# Fitting an antibody to a helical phage protein

A tryptophan sits on a loop of this Staphylococcus bacteriophage protein, the only one in a binding site built mostly from helices. It has hydrophobic neighbours, and around them lie basic and acidic stretches. The binder facing this surface is an antibody Fv.

Target sequence: MQTLERHDIKKLEGYIKNIKHYRKELRFRGYELLENHDPENIGSSKSNIPGNPIERETLKKFSDKKYNALDNIVSSVDKLLDNVSDETFEIMKLKYWNEDGEEYTWDDIADEFFISRRTLGRRRDKWLMMLADYMAYY

Starting antibody: VH: QVQLVQSGAEVKKPGSSVKVSCKASGYILKINTSHWVRQAPGQGLEWIGVIIILFDDPAYNQKFKGRATITADKSTSTAYMELSSLRSEDTAVYYCAREVRAGDDSGSRTLVWGQGTLVTVSS VL: QIQLTQSPSSLSASVGDRVTITCSASSSVSDIYWYQQKPGKAPKAWIYKTSNLVSGVPSRFSGSGSGTDYTLTISSLQPEDFATYYCQQDDHGLVTFGGGTKVEIK

Structure prediction before any mutation:
């Protein structure tokens, strides 16, 4: 298991913090790919080019690099959230999605949950490594 | 186990609005997603829209855009659906449905449904 | 919008019969979900992600398919299986239901 560098931590936390934005982008990209299919395609070849509109639409969506990157982010964050403890989830809400405006510091969170900064740091590293694994980040 | 309880039946006049509530109890997934579906008498299921309650992020069936408003109270895990400018063809049972874990796979989901709310629109 | 067309819209069958219900999508979908609904009741989740039985669903039920063509099969129909069955898809964050297939006693 690799140790996360500062730039990795920042990037992985960015995916979590901005998940609403990525979900909207994924939804929009999926729509774009459906609207761009060619309904006039009559081919039935077994070549690398699909022969019917439905088969070609499916391969276009599957092969789209932007769609796949967005899908990987969204699905991996969703999987992370379903696999963390309830306490870890409350910590993440306070750090990443605080409705009251200001972002809490890690010191504030440690005090709120009655845990040491070292323990909090280990928990953060764990959930970020889980996300990295789900994403195949390395 | 997730249980969904909806607000009671309503009788409405054309041109008015209705707001149906749906309160969840029991364990709820952290990404807390609630759907609204209606069923006119003798007809099939028609999706109205969805909200991701955690992020207050609604999306709608285009047919209902402009008339349906889906909201939620995060603290009580209650979803709401308001339908305005009611017509007689809006007479239906309105269901809420909440996404739950479908099996051992944390990525698999299915729906648990509320008991339904009959909305009758008549002059 | 992806349309789902179920076939047949209704059928009559006897206890012990093999029943097959089809769900055809207007464009390729990732998975199909199936729901059972009895008169006056809310739908119940039945099959998720095309082929997985919801906990408590009898093993006589199965689901299969890919792309645009999906099926629900009941290998030996029982009295409690008489209901309406709906297919559903949720690609692109938009949900569509099929029109339903009513399974009745012959």
């Amino acid at each position: 298991m690799q140790t996360l560098e500062r730039h990795d931590i920042k990037k992985l936390e960015g995916y979590i913090k901005n998940i609403k934005h990525y979900r909207k982008e994924l939804r929009f990209r999926g729509y774009e790919l459906l609207e761009n299919h060619d309904p006039e395609n009559i081919g039935s070849s077994k070549s690398n080019i699909p022969g019917n509109p439905i088969e070609r639409e499916t391969l276009k969506k599957f092969s789209d690099k932007k769609y796949n990157a967005l899908d990987n982010i969204v699905s991996s964050v969703d999987k992370l959230l379903d696999n963390v403890s309830d306490e870890t989830f409350e910590i993440m809400k306070l750090k990443y999605w605080n409705e009251d405006g200001e972002e809490y510091t890690w010191d504030d969170i440690a005090d709120e949950f009655f845990i040491s900064r070292r323990t909090l740091g280990r928990r953060r590293d764990k959930w970020l490594m889980m996300l990295a694994d789900y994403m195949a980040y390395y | 186990q997730v249980q969904l309880v909806q607000s009671g039946a309503e009788v409405k006049k054309p041109g008015s609005s209705v707001k149906v509530s749906c309160k969840a109890s029991g364990y709820i997934l952290k990404i807390n997603t609630s759907h609204w579906v209606r069923q006119a008498p003798g007809q099939g299921l028609e999706w109205i829209g969805v909200i991701i309650i955690l992020f207050d992020d609604p999306a709608y069936n285009q047919k209902f855009k402009g008339r349906a408003t889906i909201t939620a109270d995060k603290s009580t895990s209650t979803a709401y659906m308001e339908l305005s400018s009611l017509r007689s063809e809006d007479t239906a049972v309105y269901y809420c449905a909440r996404e739950v874990r479908a099996g051992d796979d944390s990525g698999s989901r299915t729906l648990v449904w509320g008991q339904g709310t009959l909305v009758t629109v008549s002059s | 919008q992806i349309q789902l067309t179920q076939s047949p819209s209704s059928l009559s069958a006897s206890v012990g019969d093999r029943v097959t219900i089809t769900c055809s999508a207007s464009s390729s979908v990732s998975d199909i979900y199936w729901y059972q609904q009895k008169p006056g009741k809310a739908p119940k989740a039945w099959i998720y992600k095309t082929s997985n039985l919801v906990s408590g669903v009898p093993s006589r039920f199965s689901g299969s398919g890919s792309g645009t063509d999906y099926t629900l099969t009941i290998s030996s129909l029982q009295p409690e299986d008489f209901a309406t069955y709906y297919c559903q898809q949720d690609d692109h964050g938009l949900v569509t239901f099929g029109g339903g297939t009513k399974v009745e006693i012959k």

Every structure and binding outcome here comes from prediction, and none has been measured. Antibody residues are marked HC (heavy chain) or LC (light chain) and numbered sequentially along each chain, while unmarked residues belong to the target. Each design is built from, and compared with, the best one so far, called the working design.

## The heavy chain and the acidic stretch

Changing HC serine 106 to glycine and HC arginine 109 to tyrosine leaves predicted binding about the same. Both lie in CDR-H3, the heavy chain's third binding loop. HC Ser106 hydrogen-bonds to Asn83, which glycine only brushes, and HC Arg109 forms a salt bridge with Asp82, whereas tyrosine finds no lasting partner. The contacts do not explain why these losses are tolerated. Neither substitution is kept.

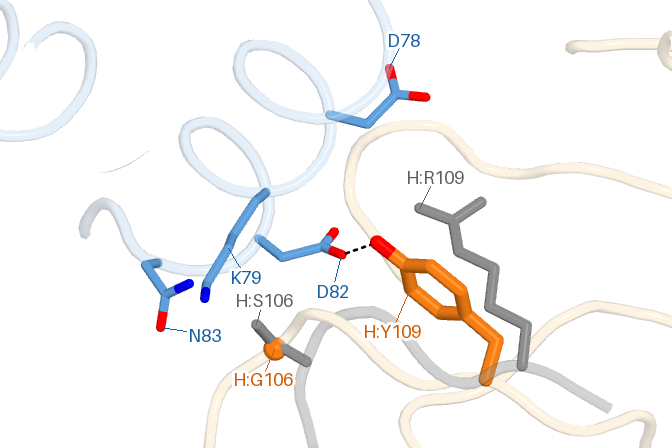
HC serine 106 to glycine and HC arginine 109 to tyrosine, with old side chains in gray, new ones in orange, and target Asp78, Lys79, Asp82 and Asn83 in blue. In every panel, a dashed line is a polar contact in that particular model; the text follows the consensus of the predictions, so the two can differ.

A design with HC serine 106 to proline and LC aspartate 91 to leucine scores above the start and becomes the working design. Proline gives up the Asn83 hydrogen bond but may stiffen CDR-H3. In CDR-L3, leucine rests against Lys61 where aspartate made a salt bridge. Either substitution could account for the gain.

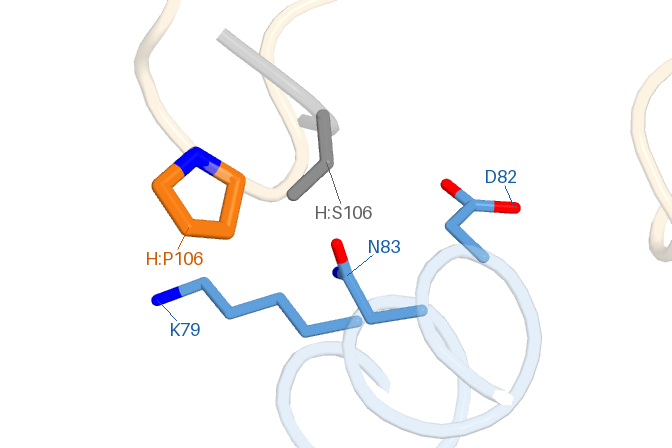
HC serine 106 to proline, beside target Lys79, Asp82 and Asn83.

HC isoleucine 31 to lysine is predicted to boost binding, and it is kept. At this CDR-H1 position, isoleucine lies against Asp78 and Leu81. Lysine still lies along Asp78 and adds a salt bridge to it, which apparently outweighs bringing a positive charge close to Arg23.

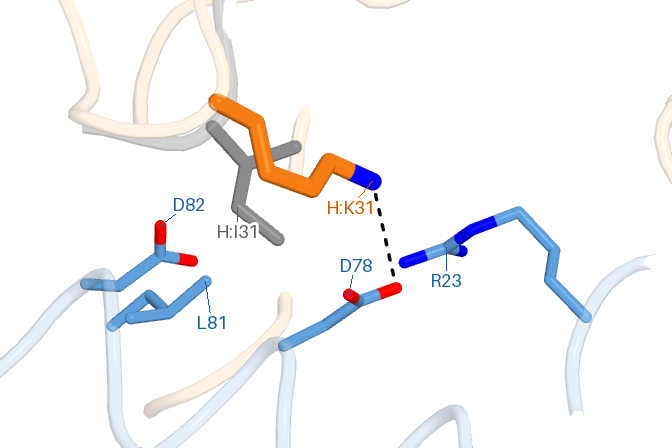
HC isoleucine 31 to lysine, with target Arg23, Asp78, Leu81 and Asp82.

With HC arginine 109 to leucine, the design comes out behind in the prediction. Arginine reaches both the Asp82 side chain and the Asp78 backbone, while the shorter, uncharged leucine holds neither. HC Pro106 also loses contact with Lys79 and Tyr134. The missing polar bonds probably matter in this setting, although tyrosine was tolerated here earlier in different company. Arginine stays.

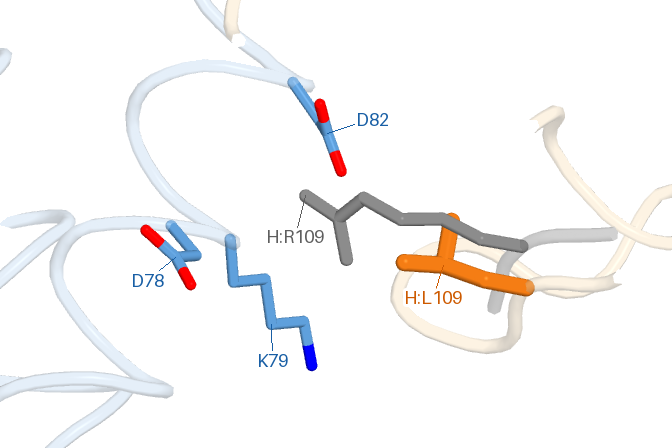
HC arginine 109 to leucine, near target Asp78, Lys79 and Asp82.

## CDR-H2 and CDR-L3

The next design combines HC leucine 29 to isoleucine, HC isoleucine 52 to arginine, HC leucine 54 to tyrosine and LC leucine 91 to valine, and it scores far below the working design. No reliable binding arrangement emerges, so only the old contacts offer clues. In CDR-H2, HC Ile52 leans on Arg23 and HC Leu54 on Phe89, while the other two positions merely graze the target. An arginine facing Arg23 could be repelled, but no single substitution can be blamed. All are dropped.

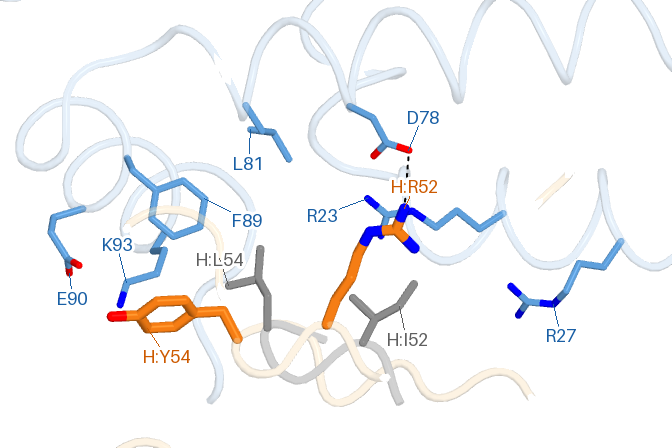
HC leucine 54 to tyrosine and HC isoleucine 52 to arginine, with target residues including Arg23, Arg27, Phe89 and Lys93.

LC leucine 91 to serine comes out roughly level in the prediction, so leucine remains. By now leucine only skims Lys61 and Tyr67, and serine makes no consistent contact. This suggests that the earlier gain owed more to HC Pro106, or to removing LC Asp91, than to the leucine side chain itself.

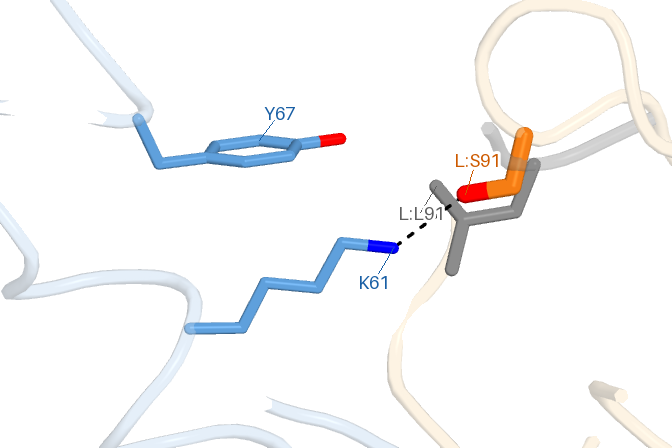
LC leucine 91 to serine, near target Lys61 and Tyr67.

## The middle of CDR-H3

After HC glycine 107 to serine, the antibody is expected to be a stronger binder, and it becomes the working design. Local contacts explain little: glycine brushes Lys79 and Asp82, and serine only Asp82. Elsewhere, HC Lys30 settles against Val84, and HC Phe55 gains contact with Leu81 and a backbone hydrogen bond to Lys20, though HC Pro106 loses some packing. Serine is less flexible than glycine and may subtly alter how the heavy chain sits.

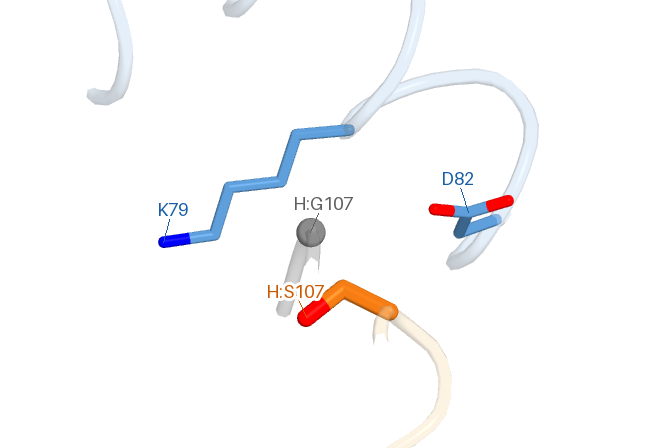
HC glycine 107 to serine, beside target Lys79 and Asp82.

HC serine 107 to tyrosine is predicted to diminish binding sharply, and serine stays. The ring reaches further than serine, touching Lys79 and Asn83 and hydrogen-bonding to the latter. However, HC Lys30 loses its packing against Val84, and backbone hydrogen bonds between HC Phe55 and Lys20 and between LC Ser28 and Thr58 disappear. A bulky residue here seems to gain local contacts at the expense of the wider fit.

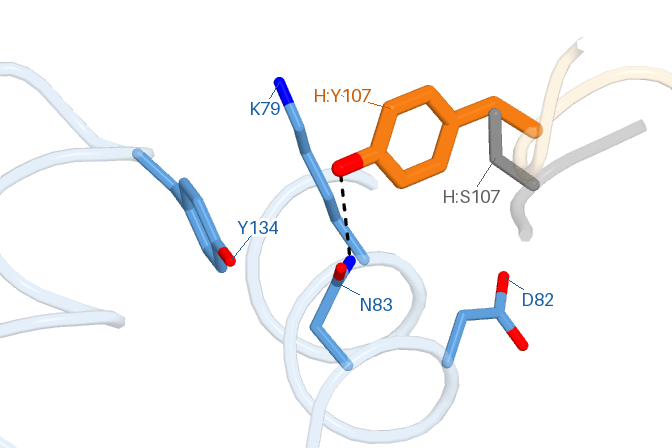
HC serine 107 to tyrosine, with target Lys79, Asp82, Asn83 and Tyr134.

## CDR-L1 and the heavy-chain loops

Together, HC proline 58 to threonine, HC arginine 109 to lysine, LC serine 27 to valine and LC aspartate 31 to tyrosine come out ahead in the prediction, and all are carried forward. In CDR-L1, LC Val27 trades a hydrogen bond to Glu57 for hydrophobic contact with Leu34, while LC position 31 has no regular partner before or after. HC Lys109 preserves the Asp82 salt bridge, and HC Thr58 grazes Arg27 as proline did. LC His92 and LC Leu94 also gain contacts with Arg27 as some other light-chain contacts fade. The credit cannot be divided among these substitutions.

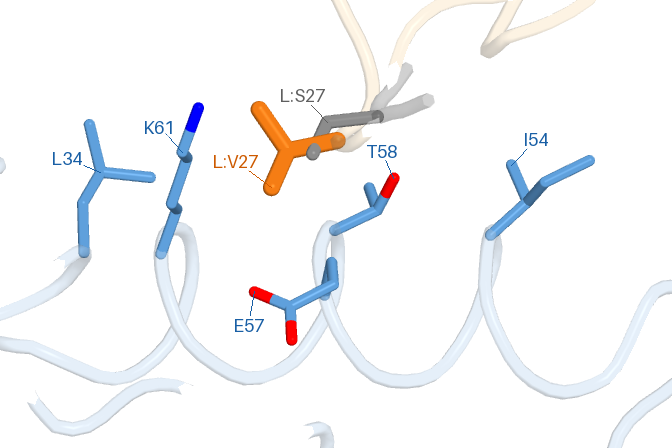
LC serine 27 to valine, with target Leu34, Ile54, Glu57, Thr58 and Lys61.

Pairing HC leucine 54 to phenylalanine with HC lysine 109 to tyrosine gives a design expected to be a much weaker binder. Phenylalanine keeps leucine's contacts with Phe89 and Lys93 and adds Trp97, but tyrosine abandons the Asp82 salt bridge. The lost charge, crowding by the new ring at HC position 54, or both may be responsible. Neither substitution is retained.

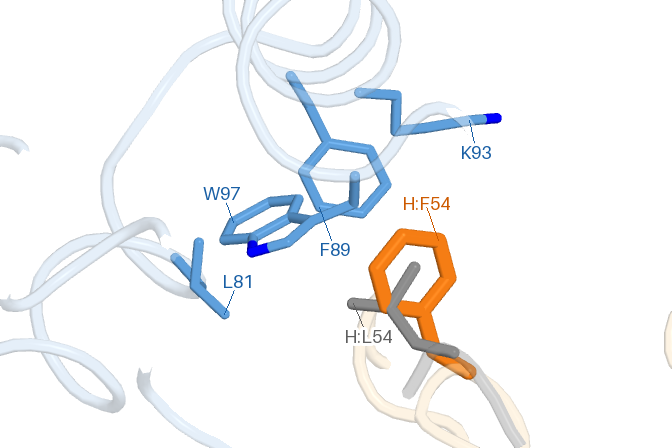
HC leucine 54 to phenylalanine, among target Leu81, Phe89, Lys93 and Trp97.

A design carrying HC lysine 31 to isoleucine and HC lysine 109 to tyrosine scores far below the working design and is set aside. Isoleucine returns to lying against Asp78 and Leu81, tyrosine again finds no partner, and the antibody shifts on the target. The salt bridges to Asp78 and Asp82 vanish together, which suggests that as a pair they help position the heavy chain.

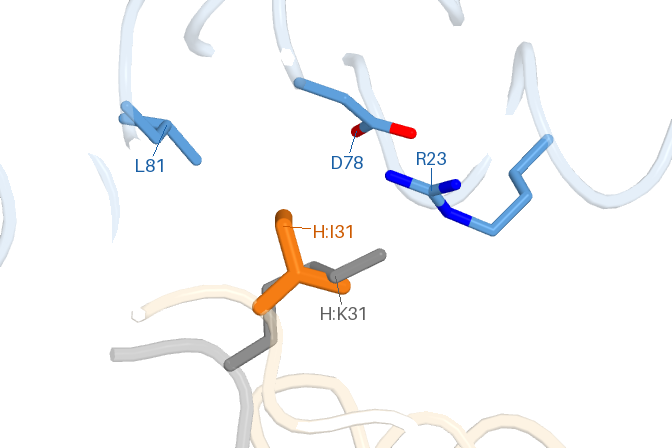
HC lysine 31 to isoleucine, near target Arg23, Asp78 and Leu81.

## The basic helix and the Trp97 patch

HC aspartate 57 to tryptophan, combined with HC serine 107 to arginine, falls far behind in the prediction. In CDR-H2, HC Asp57 touches Lys20 and forms salt bridges with Arg23 and Arg27. Tryptophan can lie against both arginines but cannot balance their charge. HC Arg107 gains a hydrogen bond to Ser75, yet puts bulk where serine only brushed Asp82 and tyrosine fared poorly. Either could do the damage, and both are discarded.

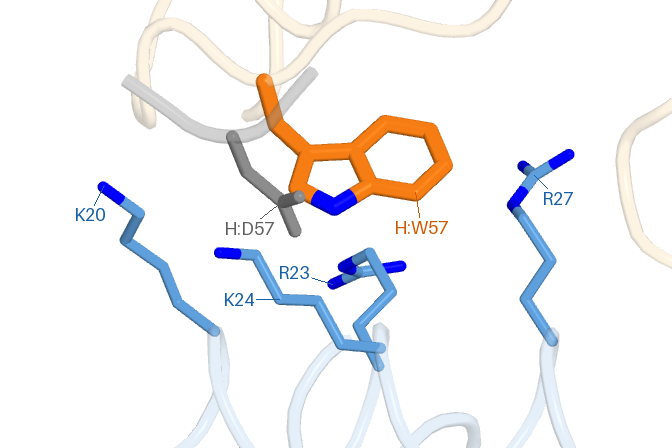
HC aspartate 57 to tryptophan, facing target Lys20, Arg23, Lys24 and Arg27.

On its own, HC phenylalanine 55 to asparagine is predicted to diminish binding greatly. The phenyl ring nestles among Ile19, Leu81 and Trp97, whereas the small, polar asparagine makes only glancing contact with Ile19 and Lys20. Covering this hydrophobic patch appears central to the interface, and phenylalanine stays.

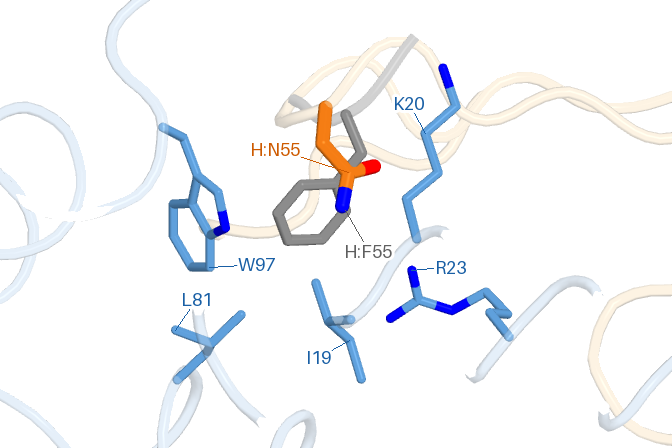
HC phenylalanine 55 to asparagine, with target Ile19, Lys20, Arg23, Leu81 and Trp97.

With HC phenylalanine 55 to isoleucine and HC aspartate 56 to tryptophan, the antibody scores below the working design and is not kept. Isoleucine touches Ile19, Lys20 and Trp97 but misses Leu81. HC Trp56 preserves the backbone hydrogen bond to Lys20, while neighbouring HC Asp57 loses its bridge to Arg23. The drop is smaller than with asparagine, consistent with partial coverage of the patch, though the effect of HC Trp56 cannot be separated out.

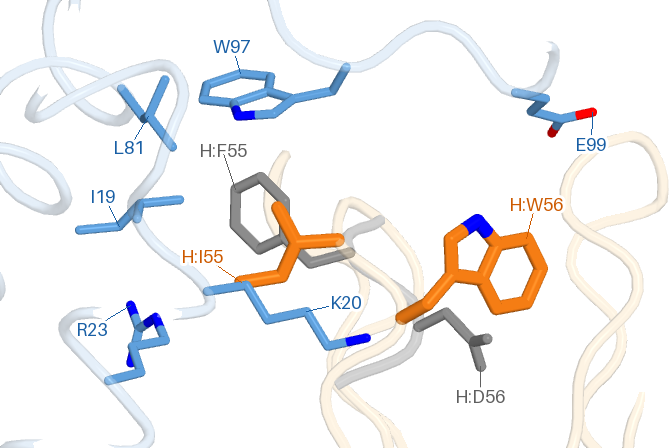
HC phenylalanine 55 to isoleucine and HC aspartate 56 to tryptophan, with target residues including Ile19, Lys20, Leu81 and Trp97.

LC leucine 94 to glutamate is expected to make a weaker binder, so leucine remains. This CDR-L3 leucine rests on Arg27. Glutamate could in principle pair with that arginine, but it forms no stable contact, and LC His92 loses its interactions with Leu26, Arg27 and Asp71. A nearby opposite charge does not guarantee a salt bridge.

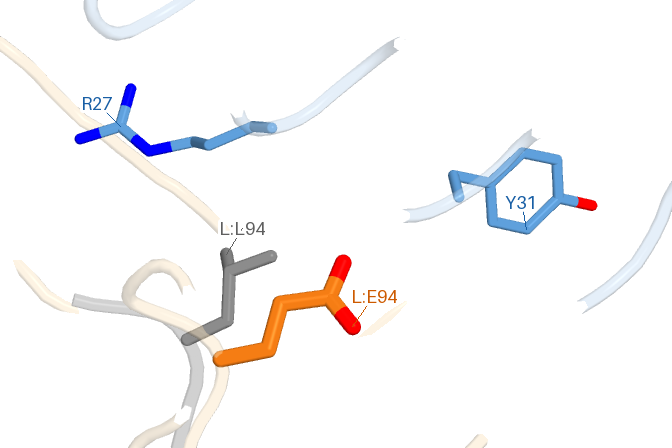
LC leucine 94 to glutamate, near target Arg27 and Tyr31.

## The whole interface

The best design overall carries HC Lys31, HC Thr58, HC Pro106, HC Ser107 and HC Lys109, along with LC Val27, LC Tyr31 and LC Leu91. It scores far above the start, and its interface is predicted with confidence.

Final antibody: VH: QVQLVQSGAEVKKPGSSVKVSCKASGYILKKNTSHWVRQAPGQGLEWIGVIIILFDDTAYNQKFKGRATITADKSTSTAYMELSSLRSEDTAVYYCAREVRAGDDPSSKTLVWGQGTLVTVSS VL: QIQLTQSPSSLSASVGDRVTITCSASVSVSYIYWYQQKPGKAPKAWIYKTSNLVSGVPSRFSGSGSGTDYTLTISSLQPEDFATYYCQQDLHGLVTFGGGTKVEIK

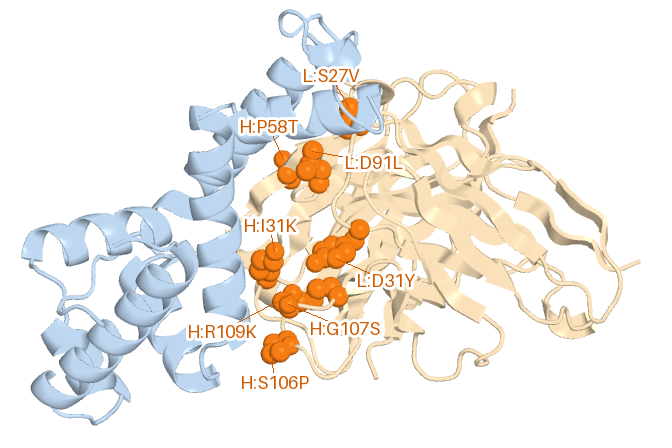
The final complex, with the target in pale blue, the antibody in pale orange and side chains that differ from the start as orange spheres.

The predictions favor a hydrophobic centre flanked by complementary charges. An aromatic HC Phe55 covers Ile19, Leu81 and Trp97, with HC Leu54 beside it on Phe89. Positive side chains at HC positions 30, 31 and 109 meet Asp86, Asp78 and Asp82, while negative HC Asp57 meets Arg23 and Arg27. A small serine suits HC position 107, and nonpolar LC Val27 and LC Leu94 rest on Leu34 and Arg27.

The predictions argue against shrinking HC Phe55, placing bulk at HC position 107 or putting glutamate at LC position 94. They also disfavor removing the heavy chain's paired charges, although much of that evidence comes from combined substitutions.